Interviewer: The target is the YmcA protein from Brochothrix: MFSEEDILNKTAELTAAIQRTEEVAFYREVEKQIENNQKIATRIASIKALQKEVVNLEHYKKVNAAKAINDEIDAIQASINELPIVQQFRQSQVDVNELLQLMMRNMTLAVNNEMEEPTNR

The starting minibinder is: MSSSSSLFFFFSDDRKQIQRNAIKFGRLVARIFFFVLLDDDDDDDDDEYEEKFERVSPVPSRLILSIFFPR

Co-folded model of the target and the binder:
Amino acid sequence: MFSEEDILNKTAELTAAIQRTEEVAFYREVEKQIENNQKIATRIASIKALQKEVVNLEHYKKVNAAKAINDEIDAIQASINELPIVQQFRQSQVDVNELLQLMMRNMTLAVNNEMEEPTNR
Amino acid sequence: MSSSSSLFFFFSDDRKQIQRNAIKFGRLVARIFFFVLLDDDDDDDDDEYEEKFERVSPVPSRLILSIFFPR
């Protein structure tokens, strides 16, 4: 028999354990490094400004000008994606998603094996 | 502080996958723990059941989301 506070405490323990995994620790470290990278921040700000200009040019049906700015956006995006730290960040997201899916599968299997709180009783 | 990252705009598609999986996992946790807490499957008792479930059900997802998206 569990109280509501027992559920909250167990969830907090689970959350803390997930935070200590190598997958989550790596994801958080790489995100921190990207967030502190001024060149990435500057390039993202440039993309946002150019996207706003594309919306304006499309509103006025200036198709050729909008295309030129979209090509510039693509080039800046490519320059960000080529950075090794960005490639590490994308891989860390893949690893974290695989961890989450593995945990969901393991919890489903554990429930089906009728842990301490068996169903139908 | 650094939790308000401008990167969210650029990496939004990448982060949505983590968000979806974190929410799915949190909902699974909530359903499992909530079924263990309540062994009442009669619909007529639903007022206490629904109030208790509504108080508890969003907390596991929020806690798990905070691992990846701190506030």
């Amino acid at each position: 028999m569990f109280s509501e506070e027992d559920i909250l405490n167990k969830t907090a323990e689970l959350t803390a354990a997930i935070q200590r995994t190598e997958e989550v620790a790596f994801y958080r470290e790489v995100e921190k490094q990207i967030e502190n990278n001024q060149k990435i921040a500057t390039r993202i700000a440039s993309i946002k400004a150019l996207q706003k200009e594309v919306v304006n040019l499309e509103h006025y049906k200036k198709v050729n000008a909008a295309k030129a700015i979209n090509d510039e956006i693509d080039a800046i995006q490519a320059s960000i994606n080529e950075l090794p730290i960005v490639q590490q960040f994308r891989q860390s997201q893949v690893d974290v998603n695989e961890l989450l899916q593995l945990m969901m599968r393991n919890m489903t299997l554990a429930v089906n094996n009728e842990m301490e709180e068996p169903t139908n009783r | 502080m650094s939790s308000s990252s401008s990167l969210f705009f650029f990496f939004s598609d990448d982060r949505k996958q983590i968000q979806r999986n974190a929410i799915k996992f949190g909902r699974l946790v909530a359903r499992i723990f909530f079924f263990v807490l309540l062994d009442d499957d009669d619909d007529d008792d639903d007022d206490e059941y629904e109030e208790k479930f509504e108080r508890v059900s969003p907390v596991p997802s929020r806690l798990i989301l905070s691992i990846f998206f701190p506030r």

Designer: All structures and effects here come from computation, not experiment.

Interviewer: With isoleucine in place of the binder's Arg20, is the mutant expected to keep, gain or lose binding?

Designer: Likely to keep it. Neither residue makes steady target contact from this first-helix position. The starting design remains our template, the best so far.

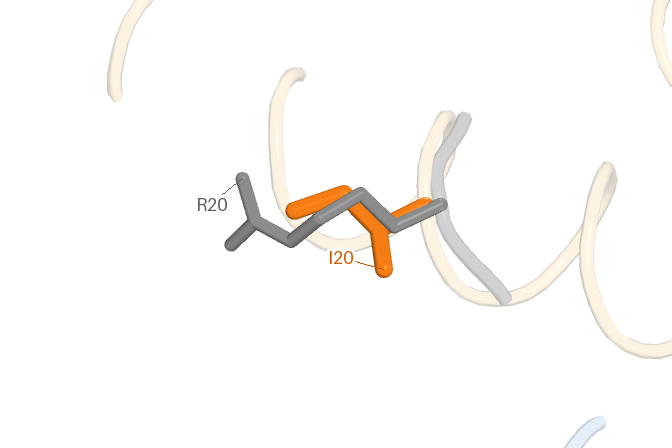
Isoleucine in place of Arg20, with no target residue nearby; close-ups show old side chains gray, new ones orange and target residues blue. In every panel, a dashed line is a polar contact in that particular model; the discussion ignores those that don't recur across predictions.

Interviewer: Does serine in place of Asn21 leave less affinity than the template has?

Designer: Yes, less is predicted. Both hydrogen-bond to target Asn97, but the shorter serine loses contact with target Leu100 and Met104, which probably matters.

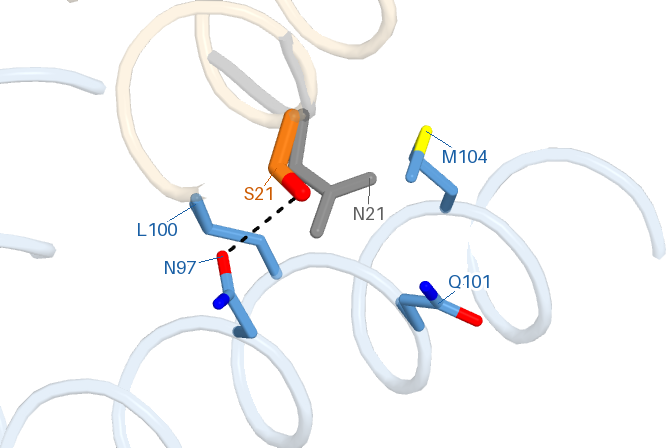
Serine in place of Asn21, with target Asn97, Leu100 and Met104.

Interviewer: Does leucine in place of Phe33 make a weaker or stronger partner?

Designer: Stronger, by prediction, so this becomes the template. Both first-helix residues rest against target Ile7 and Lys10; perhaps leucine fits more easily. Binder Leu38 gains contact with target Phe2, but it also did so in both earlier mutants without evident benefit.

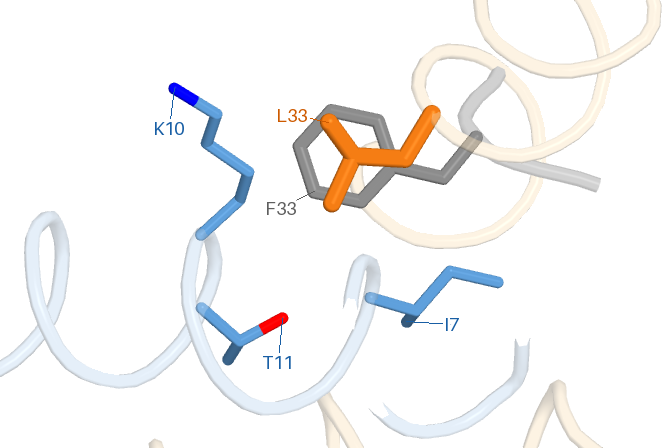
Leucine in place of Phe33, with target Ile7, Lys10 and Thr11.

Interviewer: Is the effect of leucine in place of Phe25 positive, negative or null?

Designer: About null for computed affinity. The ring, on the first helix, fills a hydrophobic patch of target Leu14, Ile18, Leu100, Met103, Met104 and Met107. Leucine reaches only Met103 and Met104, so the contacts don't explain the tie.

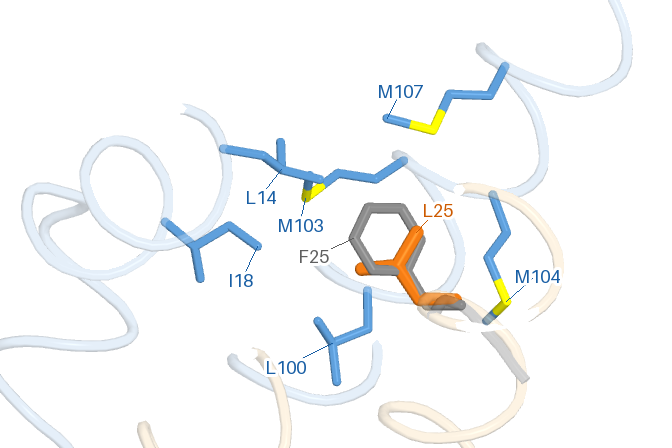
Leucine in place of Phe25, with target Leu14, Ile18, Met103 and Met104.

Interviewer: Glutamate in place of Ser5: keep or toss?

Designer: Either; predicted binding hardly moves, so the template stays. Neither side chain steadily engages the target from this loop.

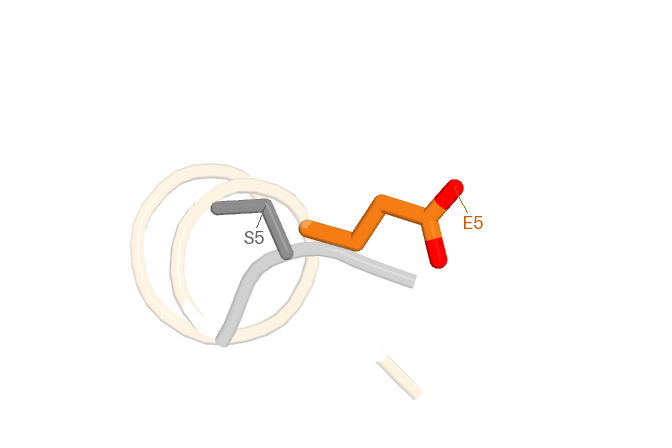
Glutamate in place of Ser5, with no target residue nearby.

Interviewer: What verdict would you give histidine in place of the binder's Ile18?

Designer: Very unfavourable; predicted binding drops sharply, and the mutant cannot be placed reliably. Isoleucine, on the first helix, nestles against target Tyr27, Gln93 and Val96. A polar ring presumably suits that partly hydrophobic space poorly.

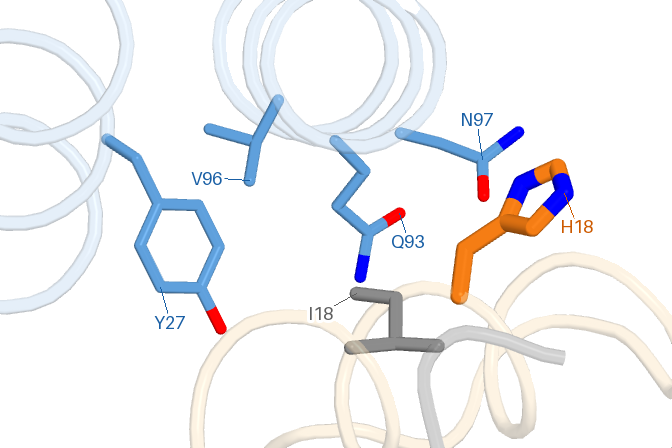
Histidine in place of Ile18, with target Tyr27, Gln93 and Val96.

Interviewer: Is asparagine in place of Leu37 expected to keep, gain or lose binding?

Designer: Likely to keep it. Leucine, on the first helix, leans on target Phe2, Asp6 and Ile7, which asparagine only grazes. Binder Leu38 also leaves Phe2, suggesting this edge contributes little.

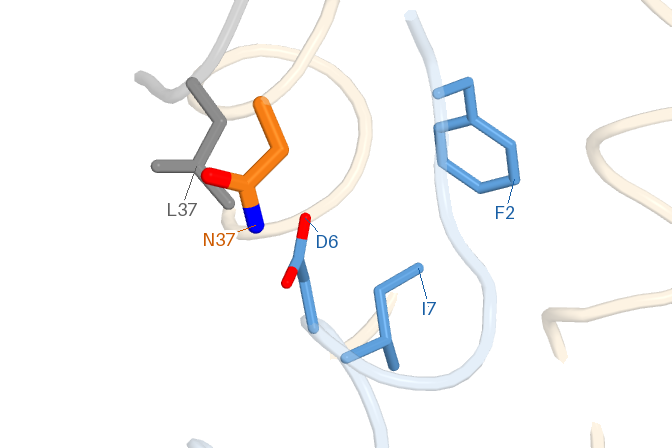
Asparagine in place of Leu37, with target Phe2, Asp6 and Ile7.

Interviewer: Does tryptophan in place of Ile67 leave less affinity?

Designer: Yes, far less is predicted, with no dependable binding arrangement. On the second helix, isoleucine fits against target Thr15, Ile18 and Gln19 and has a backbone hydrogen bond with target Arg28. Tryptophan may be too bulky.

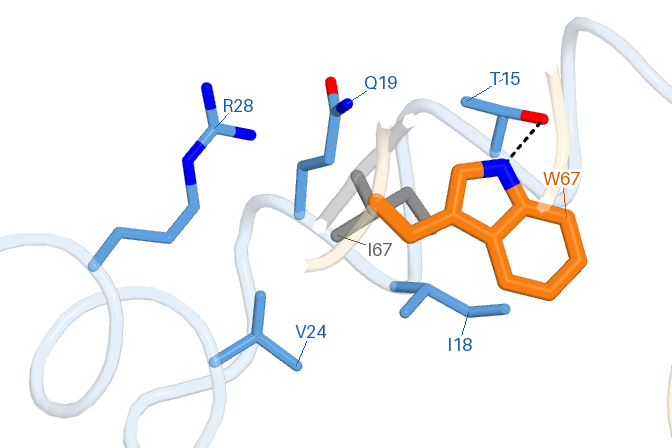
Tryptophan in place of Ile67, with target Thr15, Ile18, Gln19 and Arg28.

Interviewer: Does arginine in place of Ile67 make a weaker or stronger partner?

Designer: Much weaker, it appears from the model, and its placement is again uncertain. Arginine is long and charged, tryptophan broad and aromatic, so the site seems to prefer something compact and hydrophobic.

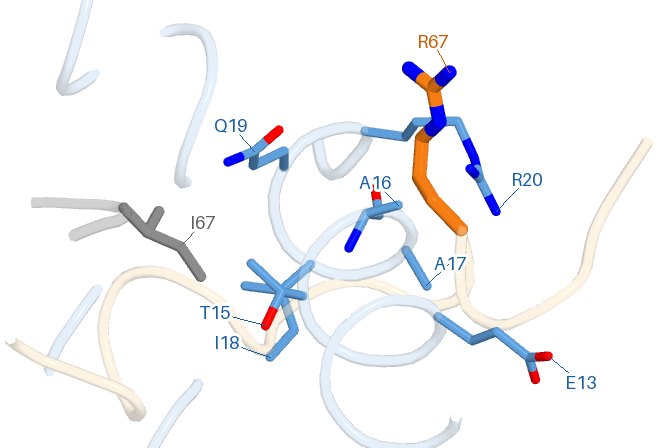
Arginine in place of Ile67, laid onto the earlier design's pose, with target Thr15, Ile18 and Gln19.

Interviewer: Is the effect of tryptophan in place of Phe25 positive, negative or null?

Designer: Strongly negative for predicted affinity, and no trustworthy complex emerges. The patch that accepts phenylalanine or leucine probably lacks room for a double ring.

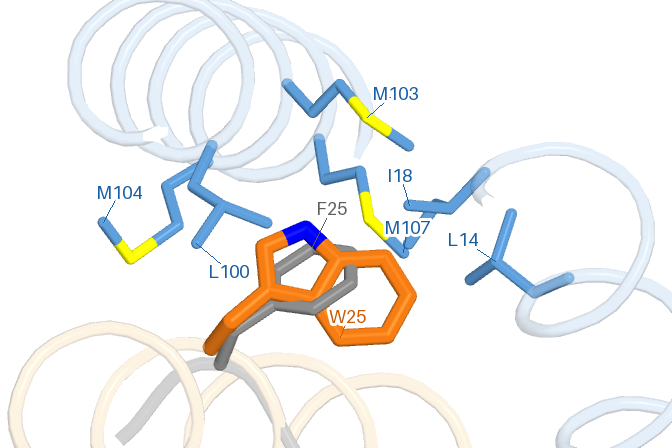
Tryptophan in place of Phe25, with target Leu14, Leu100, Met103 and Met107.

Interviewer: Valine in place of Leu7: keep or toss?

Designer: Either; modelled binding is about equal, and leucine stays. Early in the first helix, valine retains target Ile34 and Glu35 and adds Ile40, Ala41 and Ile44. Elsewhere, binder Arg15 gains a salt bridge to target Glu35 while binder Phe11 leaves target Arg90. Gains and losses may cancel.

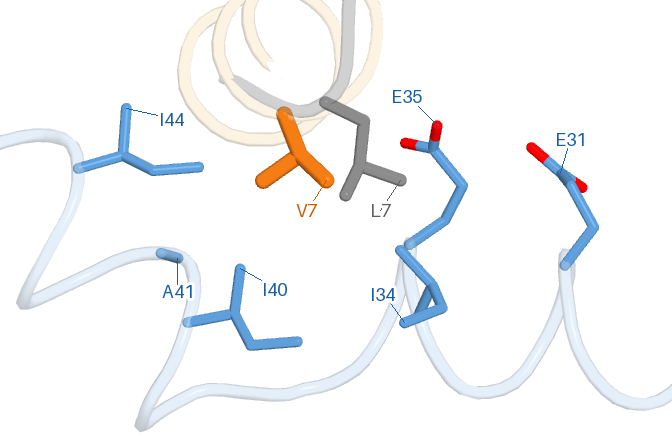
Valine in place of Leu7, with target Ile34, Glu35, Ile40 and Ile44.

Interviewer: Your verdict on asparagine in place of Asp14?

Designer: Favourable; predicted binding goes up, and the edit joins the template. This first-helix residue trades a salt bridge with target Arg90 for a hydrogen bond to target Gln93, which it already touched. A neutral amide can both donate and accept hydrogen bonds, and may cost less to withdraw from water.

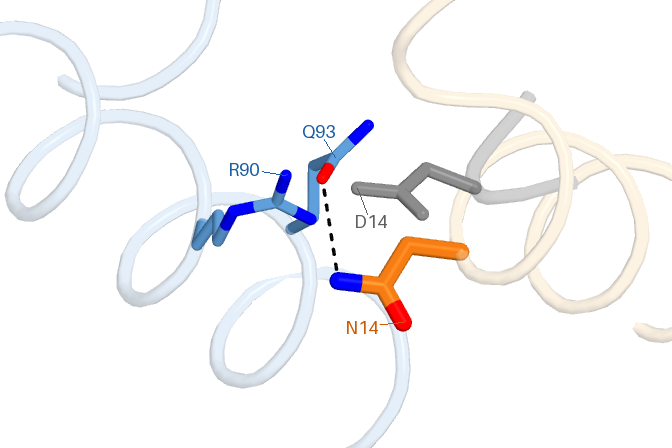
Asparagine in place of Asp14, with target Arg90 and Gln93.

Interviewer: Is arginine in place of Lys52 expected to keep, gain or lose binding?

Designer: Likely to keep it. Lysine, on the second helix, has no lasting target contact, and arginine merely brushes target Phe2.

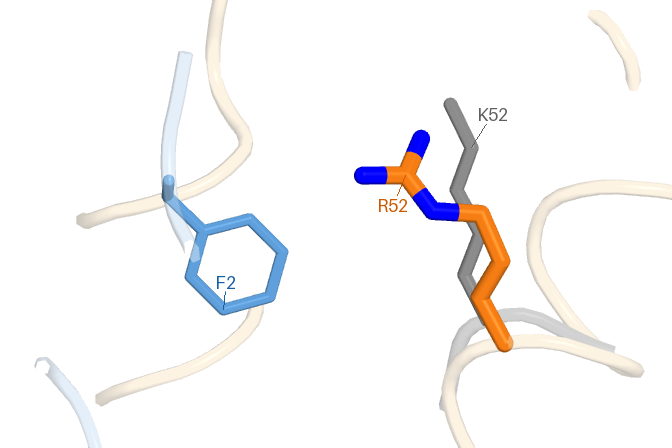
Arginine in place of Lys52, with target Phe2.

Interviewer: Does methionine in place of Phe25 leave less affinity?

Designer: Yes, less is predicted. It holds target Leu100, Met103 and Met104 but loses Leu14, Ile18 and Met107. Leucine lost those too and tied, so that alone is no explanation. Methionine's flexibility might add a cost.

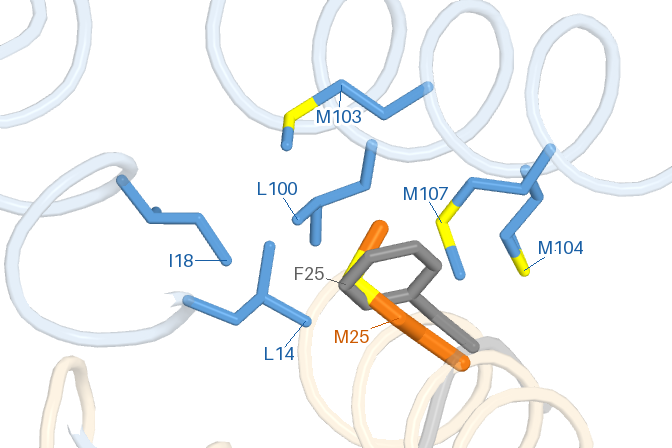
Methionine in place of Phe25, with target Leu100, Met103 and Met104.

Interviewer: Does alanine in place of Pro60 make a weaker or stronger partner?

Designer: Stronger, by prediction, and the template takes it. Proline sits against target Ile7 and Thr11, whereas alanine only skims Leu8 and Thr11, and binder Val56 shifts from target Ile7 to Leu8. The contacts don't explain the gain; alanine may steady the second helix by restoring the backbone hydrogen-bond donor that proline lacks.

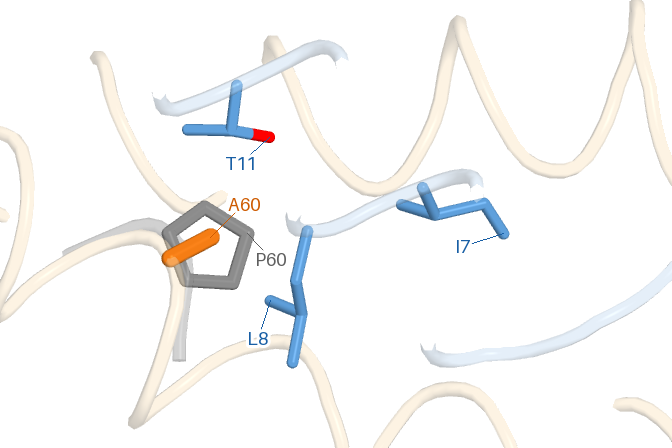
Alanine in place of Pro60, with target Ile7, Leu8 and Thr11.

Interviewer: Is the effect of leucine in place of Phe10 positive, negative or null?

Designer: Roughly null for predicted affinity. Leucine keeps target Ile44 and Ile80 but loses Ile47, Gln77 and Asn81. Its first-helix neighbour Phe11 picks up target Ile34 and Gln93, perhaps compensating.

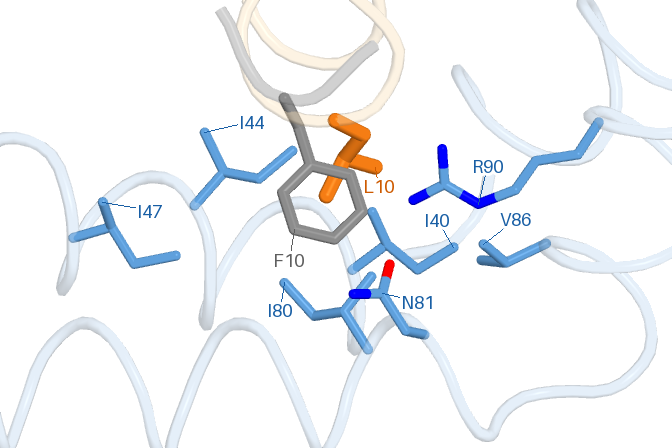
Leucine in place of Phe10, with target Ile44, Ile47, Ile80 and Asn81.

Interviewer: Glutamine in place of Leu63: keep or toss?

Designer: Either; computed binding is similar, so leucine stays. Both touch target Thr11 from the second helix. Glutamine adds a hydrogen bond to target Leu8's backbone, which may just repay the one it would make with water.

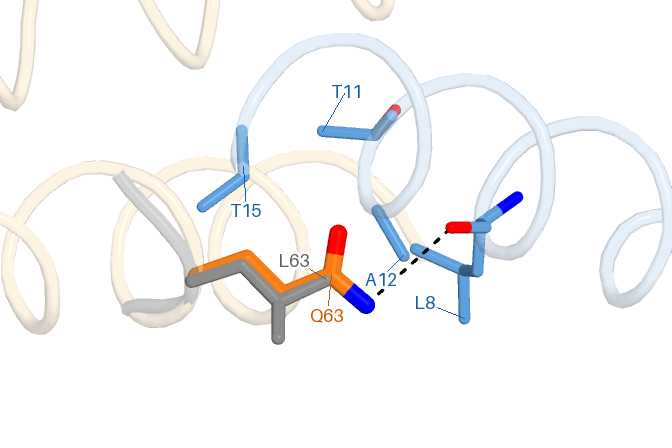
Glutamine in place of Leu63, with target Leu8 and Thr11.

Interviewer: Your verdict on arginine in place of Leu7?

Designer: Neutral; predicted binding is flat. Leucine's contact with target Ile34 gives way to a faint touch on target Gln77. With valine also tolerated, this position seems undemanding.

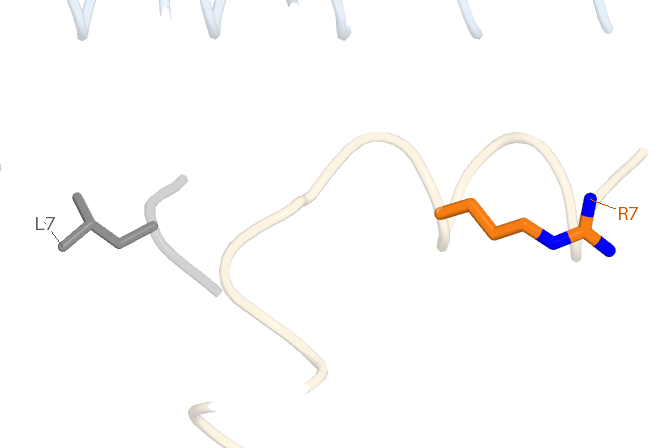
Arginine in place of Leu7, with the old binder laid onto the new pose and no target residue nearby.

Interviewer: On the current template, is arginine in place of Lys52 expected to keep, gain or lose binding?

Designer: Likely to keep it. Lysine now grazes target Glu4, and arginine forms a salt bridge with it. Binder Arg55 already pairs with Glu4, which may limit the benefit. Lysine stays.

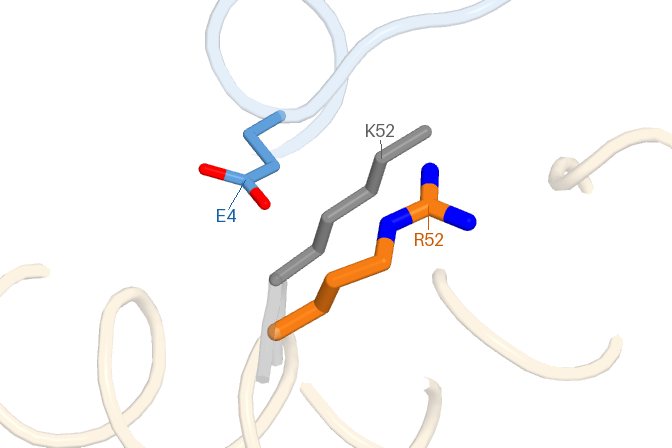
Arginine in place of Lys52, with target Glu4.

Interviewer: Which design is best overall?

Designer: The one with leucine in place of Phe33, asparagine in place of Asp14 and alanine in place of Pro60. It is predicted to bind far better than the start, with a confidently modelled interface.

Its sequence is: MSSSSSLFFFFSDNRKQIQRNAIKFGRLVARILFFVLLDDDDDDDDDEYEEKFERVSPVASRLILSIFFPR

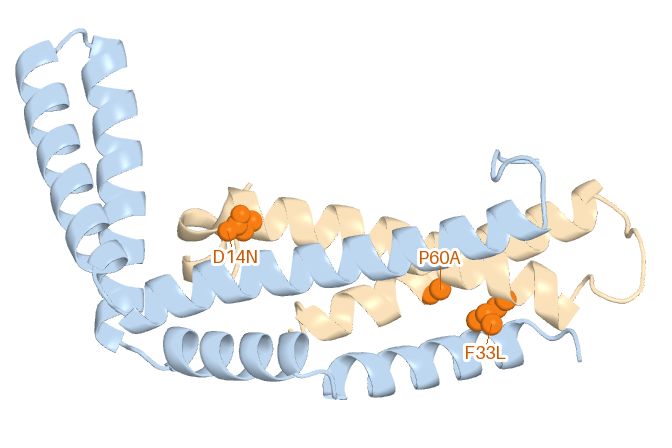
The final complex, with the target pale blue, the binder pale orange and side chains that differ from the start as orange spheres.

Interviewer: What does this target want from a binder?

Designer: The predictions favour well-fitted hydrophobic side chains: isoleucine at binder position 18 against target Gln93 and Val96, isoleucine at 67 against target Thr15 and Ile18, and phenylalanine at 25, or possibly leucine, near target Met103 and Met104. Binder Phe11 and Phe68 also line the interface, though neither is varied here.

They favour asparagines at binder positions 14 and 21, hydrogen-bonding to target Gln93 and Asn97, along with leucine at 33 and alanine at 60. Positions 5, 7, 10, 20, 37, 52 and 63 tolerate the edits tried, and extra polar bonds at the last two bring no clear gain.

Above all, they argue against tryptophan at 25 or 67, arginine at 67 and histidine at 18, and less strongly against serine at 21 and methionine at 25.